Mutating an antibody Fv against an inhibitor I9 domain

The target was an inhibitor I9 domain-containing protein from leotiomyceta, possibly one domain of a longer chain: MPLYNVTLKKDSPPEELEKAKQQATEKGGTIKHEYSLIKGFTVEYPEDSVLSLEANEHVHVEQDGEVRTQA

The starting Fv had these heavy and light variable domains: VH: QVQLQESGPGLVKPSETLSLTCTVSGGSMTSIVLVFTWIRQSPGKGLEWIGHISAGGDAYYNPSLKSRLTISIDTSKTQFSLKLSSVTAADTAIYYCVRHNPRTQIAIWGQGTMVTVSS VL: DIQMTQSPSSLSASVGDRVTITCQASQDVKKYLNWYQQKPGKAPKLLIYDATSLQTGVPSRFSGSGSGTDFTFTISSLQPEDIATYFCQHSYYSSSAFGGGTKVEIK

Residues are numbered sequentially along each chain, not by an antibody scheme. Every structure and outcome here came from computation, and none from measurement.

The site combined a target loop, Y35, S36, L37, I38 and K39, with neighbouring strands. At the start, heavy V35, H52 and H100 and light S91 gathered around target L37. On the strands, heavy I32 lay across target N5, T7, H60, V61 and E62, while heavy S31 hydrogen bonded to target E62. Heavy R103 formed a salt bridge with target D64, and CDR-H2 reached target K10. Each candidate was compared with the template, meaning the best design up to that point.

1. Light S91I, in CDR-L3, ranked about level with the starting design. The serine had hydrogen bonded to target S36, paired its backbone with target L37 and rested against that leucine. Isoleucine kept only the nonpolar contact with L37. A greasier neighbour for the leucine may have offset the lost hydrogen bonds. The template was unchanged.

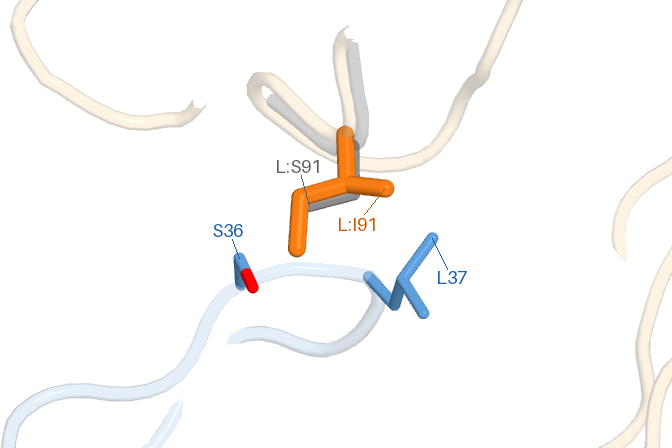
Light S91I beside target S36 and L37, with the old side chain in gray, the new one in orange and target residues in blue. Only one of the repeated predictions is pictured each time, with dashes for its possible hydrogen bonds; only those that persist from model to model count as bonds in the text.

2. Light S96Y, also in CDR-L3, left the ranking much as it was. Serine had only grazed target L37, whereas tyrosine was long enough to lie against it and hydrogen bond to its backbone. The contacts did not explain why this brought no gain, and the mutation was dropped.

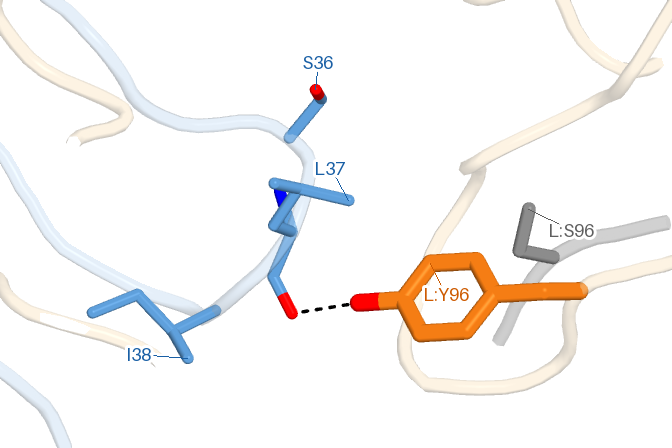
Light S96Y with target S36, L37 and I38.

3. Heavy I32N and heavy V35I, both in CDR-H1, ranked worse together. Asparagine kept the backbone hydrogen bond to target E62, but of the broad patch that isoleucine had covered, it lay only against target H60. At heavy 35, isoleucine met target L37 and I38 just as valine had. The Fv also settled differently: heavy H100 lost target L37, while light S91 and Y93 gained backbone hydrogen bonds to target S36. Losing nonpolar cover over the strands seemed the likelier cause, though neither mutation was tested alone. Both were discarded.

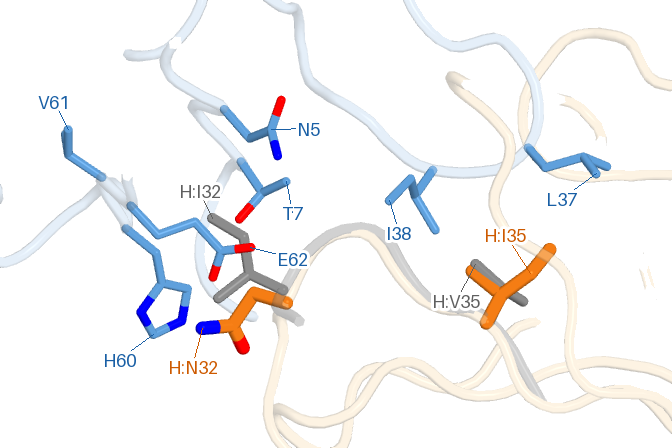
Heavy I32N and V35I with target N5, T7, L37, I38, H60, V61 and E62.

4. Heavy G27R in CDR-H1, paired with light Y93F in CDR-L3, made no real difference to the ranking. Heavy 27 had no lasting contact with the target as either residue. Without its hydroxyl, the ring at light 93 left target K39 and merely brushed target S36. Light S91 and S94 gained backbone hydrogen bonds to S36, while heavy Y60 lost target K10. These exchanges may have cancelled out, and the template stayed.

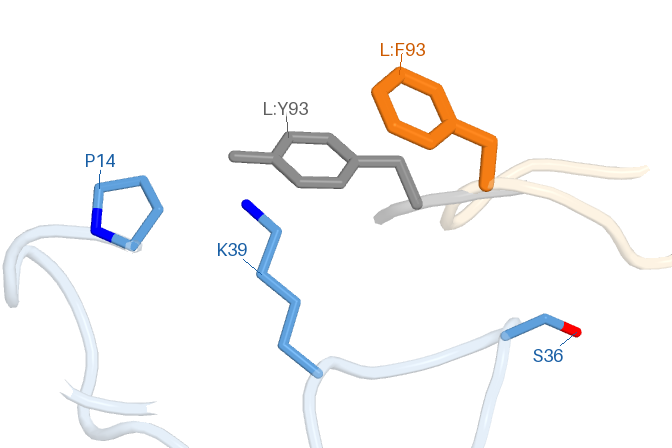
Light Y93F with target P14, S36 and K39.

5. With light S94D in CDR-L3, the candidate ranked about the same. Serine had made only glancing contact with target L37 and I38. Aspartate formed a salt bridge with target K39, and light Y93 gained a backbone hydrogen bond with target I38. Charge pairs at a protein surface often return little more than it costs to strip away their water, which may have been the case here. The aspartate was not kept.

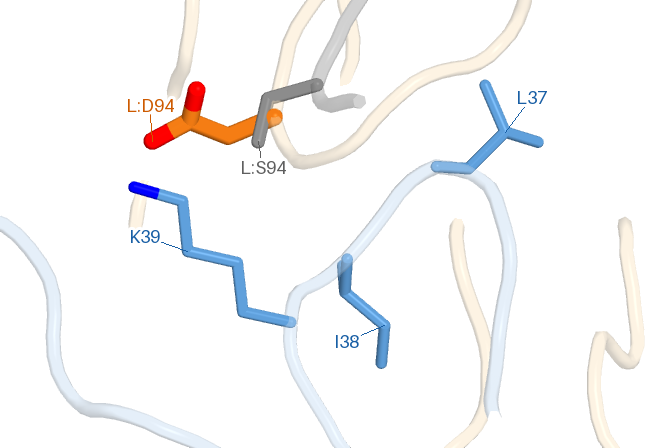
Light S94D with target L37, I38 and K39.

6. Heavy P102A, in CDR-H3, ranked better. Proline had rested against target Y35, and alanine kept that contact while also meeting target I38. Removing the proline ring frees the backbone, so the loop may have settled more closely against these hydrophobic side chains. This was a single mutation, so the gain could be assigned to it, and the candidate became the template.

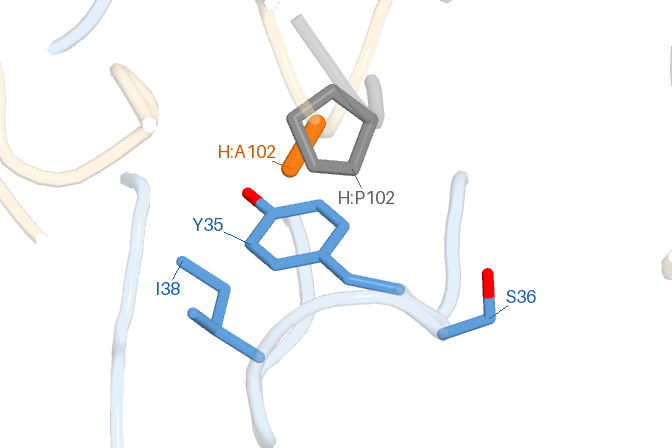
Heavy P102A with target Y35, S36 and I38.

7. Heavy V35T in CDR-H1 and light S94V in CDR-L3 gave a candidate that ranked worse. Threonine still touched target I38, but it put a hydroxyl where valine had offered a methyl group. In the new template, light S94 hydrogen bonded to the backbones of target S36 and L37. Valine lost those bonds and only skimmed target S36, L37 and K39. Either a polar group beside I38 or a looser hold on the loop could have been responsible, and neither mutation went forward.

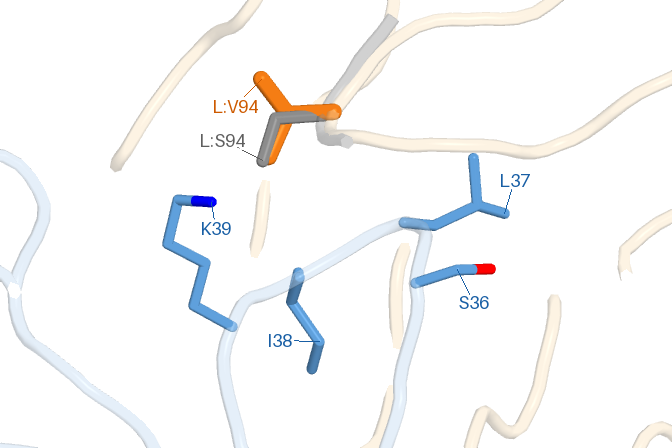
Light S94V with target S36, L37, I38 and K39.

8. Heavy Y60T in CDR-H2, together with heavy R103I in CDR-H3, ranked on a par with the template. Threonine gave up the tyrosine's faint contact with target I38. Arginine had stretched along target Y35, T42 and D64, forming its salt bridge with D64, whereas isoleucine sat against target H33 and Y35. Heavy I106 picked up target A71, and light S91 lost its nonpolar contact with target L37. The salt bridge thus appeared replaceable, perhaps because new hydrophobic contacts made up for it. The template was retained.

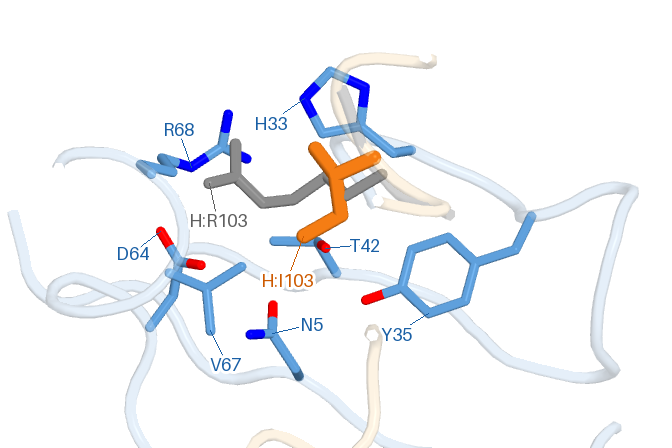
Heavy R103I with target N5, H33, Y35, T42, D64, V67 and R68.

9. Heavy Y60R in CDR-H2 was combined with light Y93N in CDR-L3, and the pair ranked better. At light 93, a ring leaning on target K39 gave way to a small amide that hydrogen bonded to it, a natural polar partner for lysine. Arginine at heavy 60 lost the slight touch on target I38 and found no stable contact, while heavy D58 and A59 lost their hydrogen bonds to target K10. The bond to K39 was the visible gain, but the two mutations could not be separated. Both entered the template.

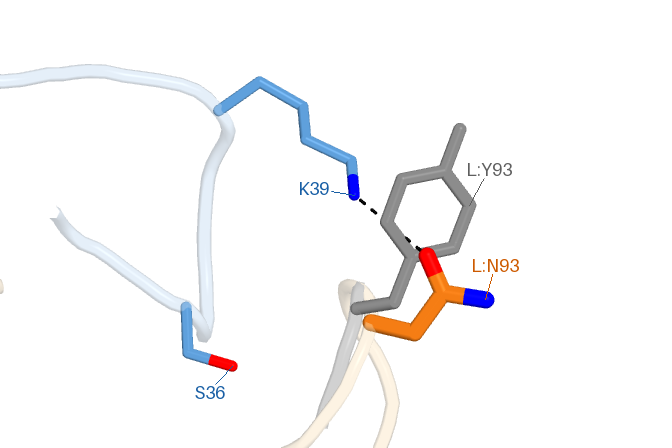
Light Y93N with target S36 and K39.

10. Heavy V33G in CDR-H1, with heavy I108E in CDR-H3, ranked far worse. Valine had sat against target N5 and Y35, and glycine left both, coming only marginally near target I38. Removing the side chain probably opened a gap and made the loop floppier. Heavy 108 had no consistent target contact before or after, although a new charge there could have disturbed the Fv itself. The blame was therefore uncertain, and both were rejected.

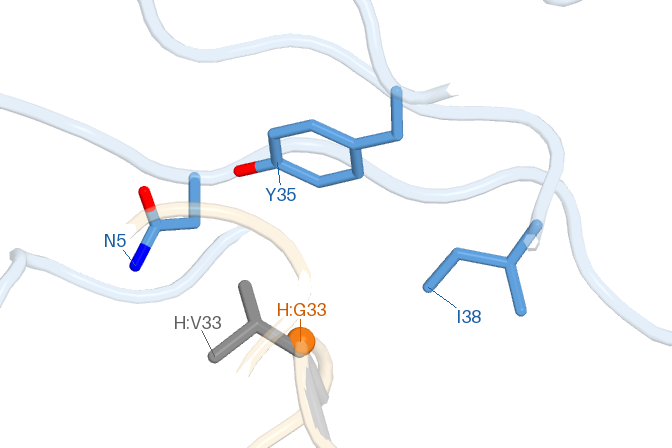
Heavy V33G with target N5, Y35 and I38.

11. The ranking was worse for heavy D58S in CDR-H2 plus light Y32L in CDR-L1. Aspartate had lain against target K10, an opposite charge, while serine only hovered near target L8, K9 and K10. Leucine preserved the tyrosine's contact with target S36, but light N93 lost its hydrogen bond to target K39. Weaker engagement of the lysines, or loss of the broad aromatic ring, might have accounted for the drop. The template stood.

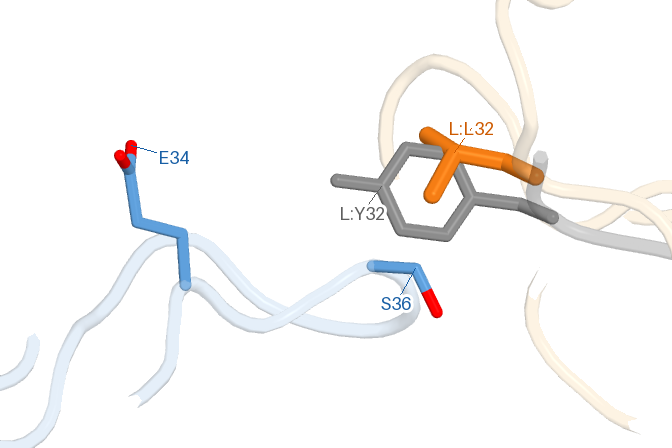
Light Y32L with target E34 and S36.

12. Heavy S54T, in CDR-H2, ranked neither clearly better nor worse. Serine and threonine both sat at the fringe of target I38. The extra methyl group was apparently accommodated without adding anything useful, so serine remained.

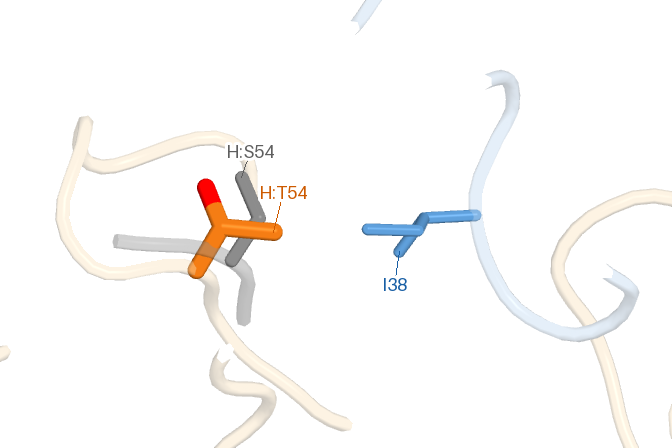
Heavy S54T with target I38.

13. Heavy S54F, at the same CDR-H2 position, ranked far worse. Phenylalanine made fuller contact with target I38 than serine had, which would ordinarily look attractive, so the contacts alone did not explain the result. Since threonine was tolerated, a reasonable inference was that the position had room for a small side chain but not for a ring. Serine was kept.

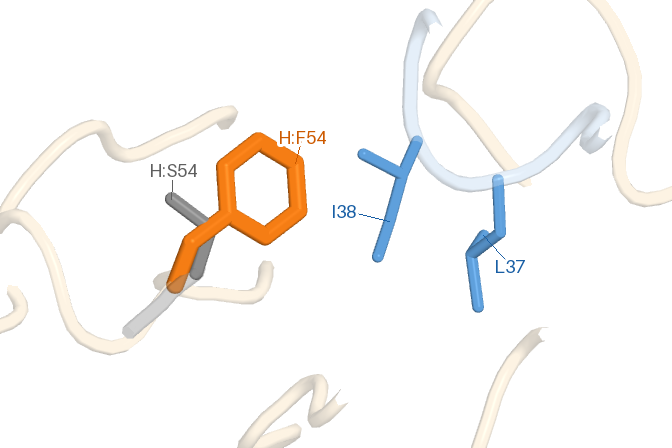
Heavy S54F with target L37 and I38.

14. Light S91I and light S94L, both in CDR-L3, ranked better as a pair. Isoleucine kept the backbone hydrogen bond to target S36 and the contact with target L37 that serine made in this template. Leucine preserved its own backbone bond with S36 and added contact with target I38 and K39, plausibly using the hydrocarbon stem of the lysine. Light N93 lost its bond to K39, and heavy R60 came close to that like charge. Light S91I alone had been neutral in the starting design, which pointed toward the leucine, but the background had since changed and the two might have cooperated. Both were carried forward.

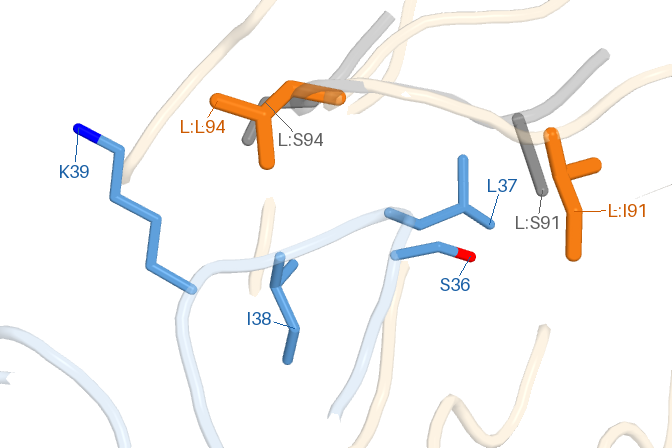
Light S91I and S94L with target S36, L37, I38 and K39.

15. Heavy R60Y, restoring the original CDR-H2 residue, ranked about the same. Tyrosine lay against target K39, replacing the close approach of like charges. Relieving that apparent repulsion brought no clear benefit, suggesting that this position mattered little and that arginine may not have driven the gain in candidate 9. The template kept its arginine.

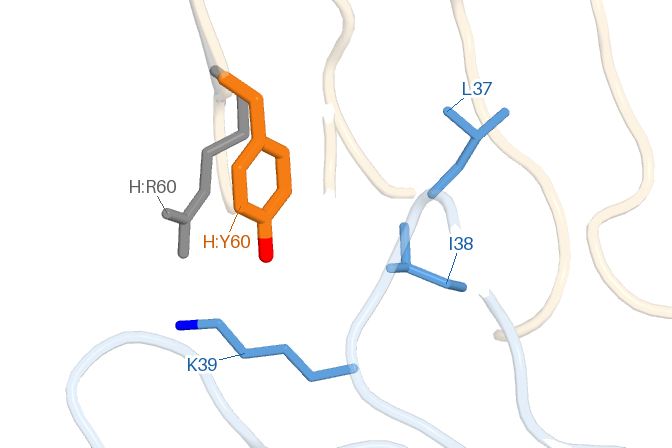
Heavy R60Y with target L37, I38 and K39.

The best design overall was candidate 14, carrying heavy Y60R and P102A and light S91I, Y93N and S94L. It ranked far better than the start, and its interface was predicted with confidence.

Its sequences were: VH: QVQLQESGPGLVKPSETLSLTCTVSGGSMTSIVLVFTWIRQSPGKGLEWIGHISAGGDARYNPSLKSRLTISIDTSKTQFSLKLSSVTAADTAIYYCVRHNARTQIAIWGQGTMVTVSS VL: DIQMTQSPSSLSASVGDRVTITCQASQDVKKYLNWYQQKPGKAPKLLIYDATSLQTGVPSRFSGSGSGTDFTFTISSLQPEDIATYFCQHIYNLSSAFGGGTKVEIK

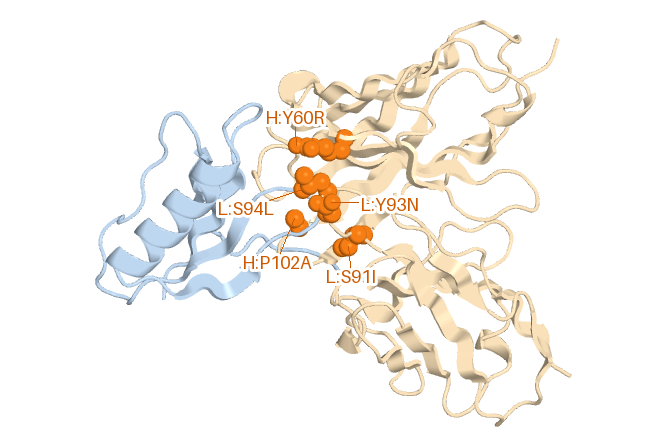
The whole final complex, with the target in pale blue, the binder in pale orange and side chains that differ from the start as orange spheres.

Taken together, the predictions favored a close, mostly nonpolar fit around target Y35, L37 and I38. Alanine at heavy 102 was the clearest single gain. Light I91 and L94 were favored as a pair, covering target L37, I38 and K39 while their backbones held target S36. Heavy V35, H52 and H100 and light Y32 completed that surround. On the strands, the predictions supported keeping branched hydrophobic residues at heavy 32 and 33, though that evidence came from paired mutations. Heavy S31 bonded to target E62 in both the starting and final models but was never varied.

The predictions were less particular about charge. Heavy 60 accepted several residues, the salt bridge from heavy 103 to target D64 appeared replaceable, and adding one to target K39 gained nothing. What they disfavored most clearly was a bulky ring at heavy 54, where serine or threonine sufficed. More tentatively, they argued against polar residues at heavy 32 or 35, glycine at heavy 33 or glutamate at heavy 108, giving up heavy D58 and light Y32 together, and mutations at light 94 that cost its backbone hold on the target loop.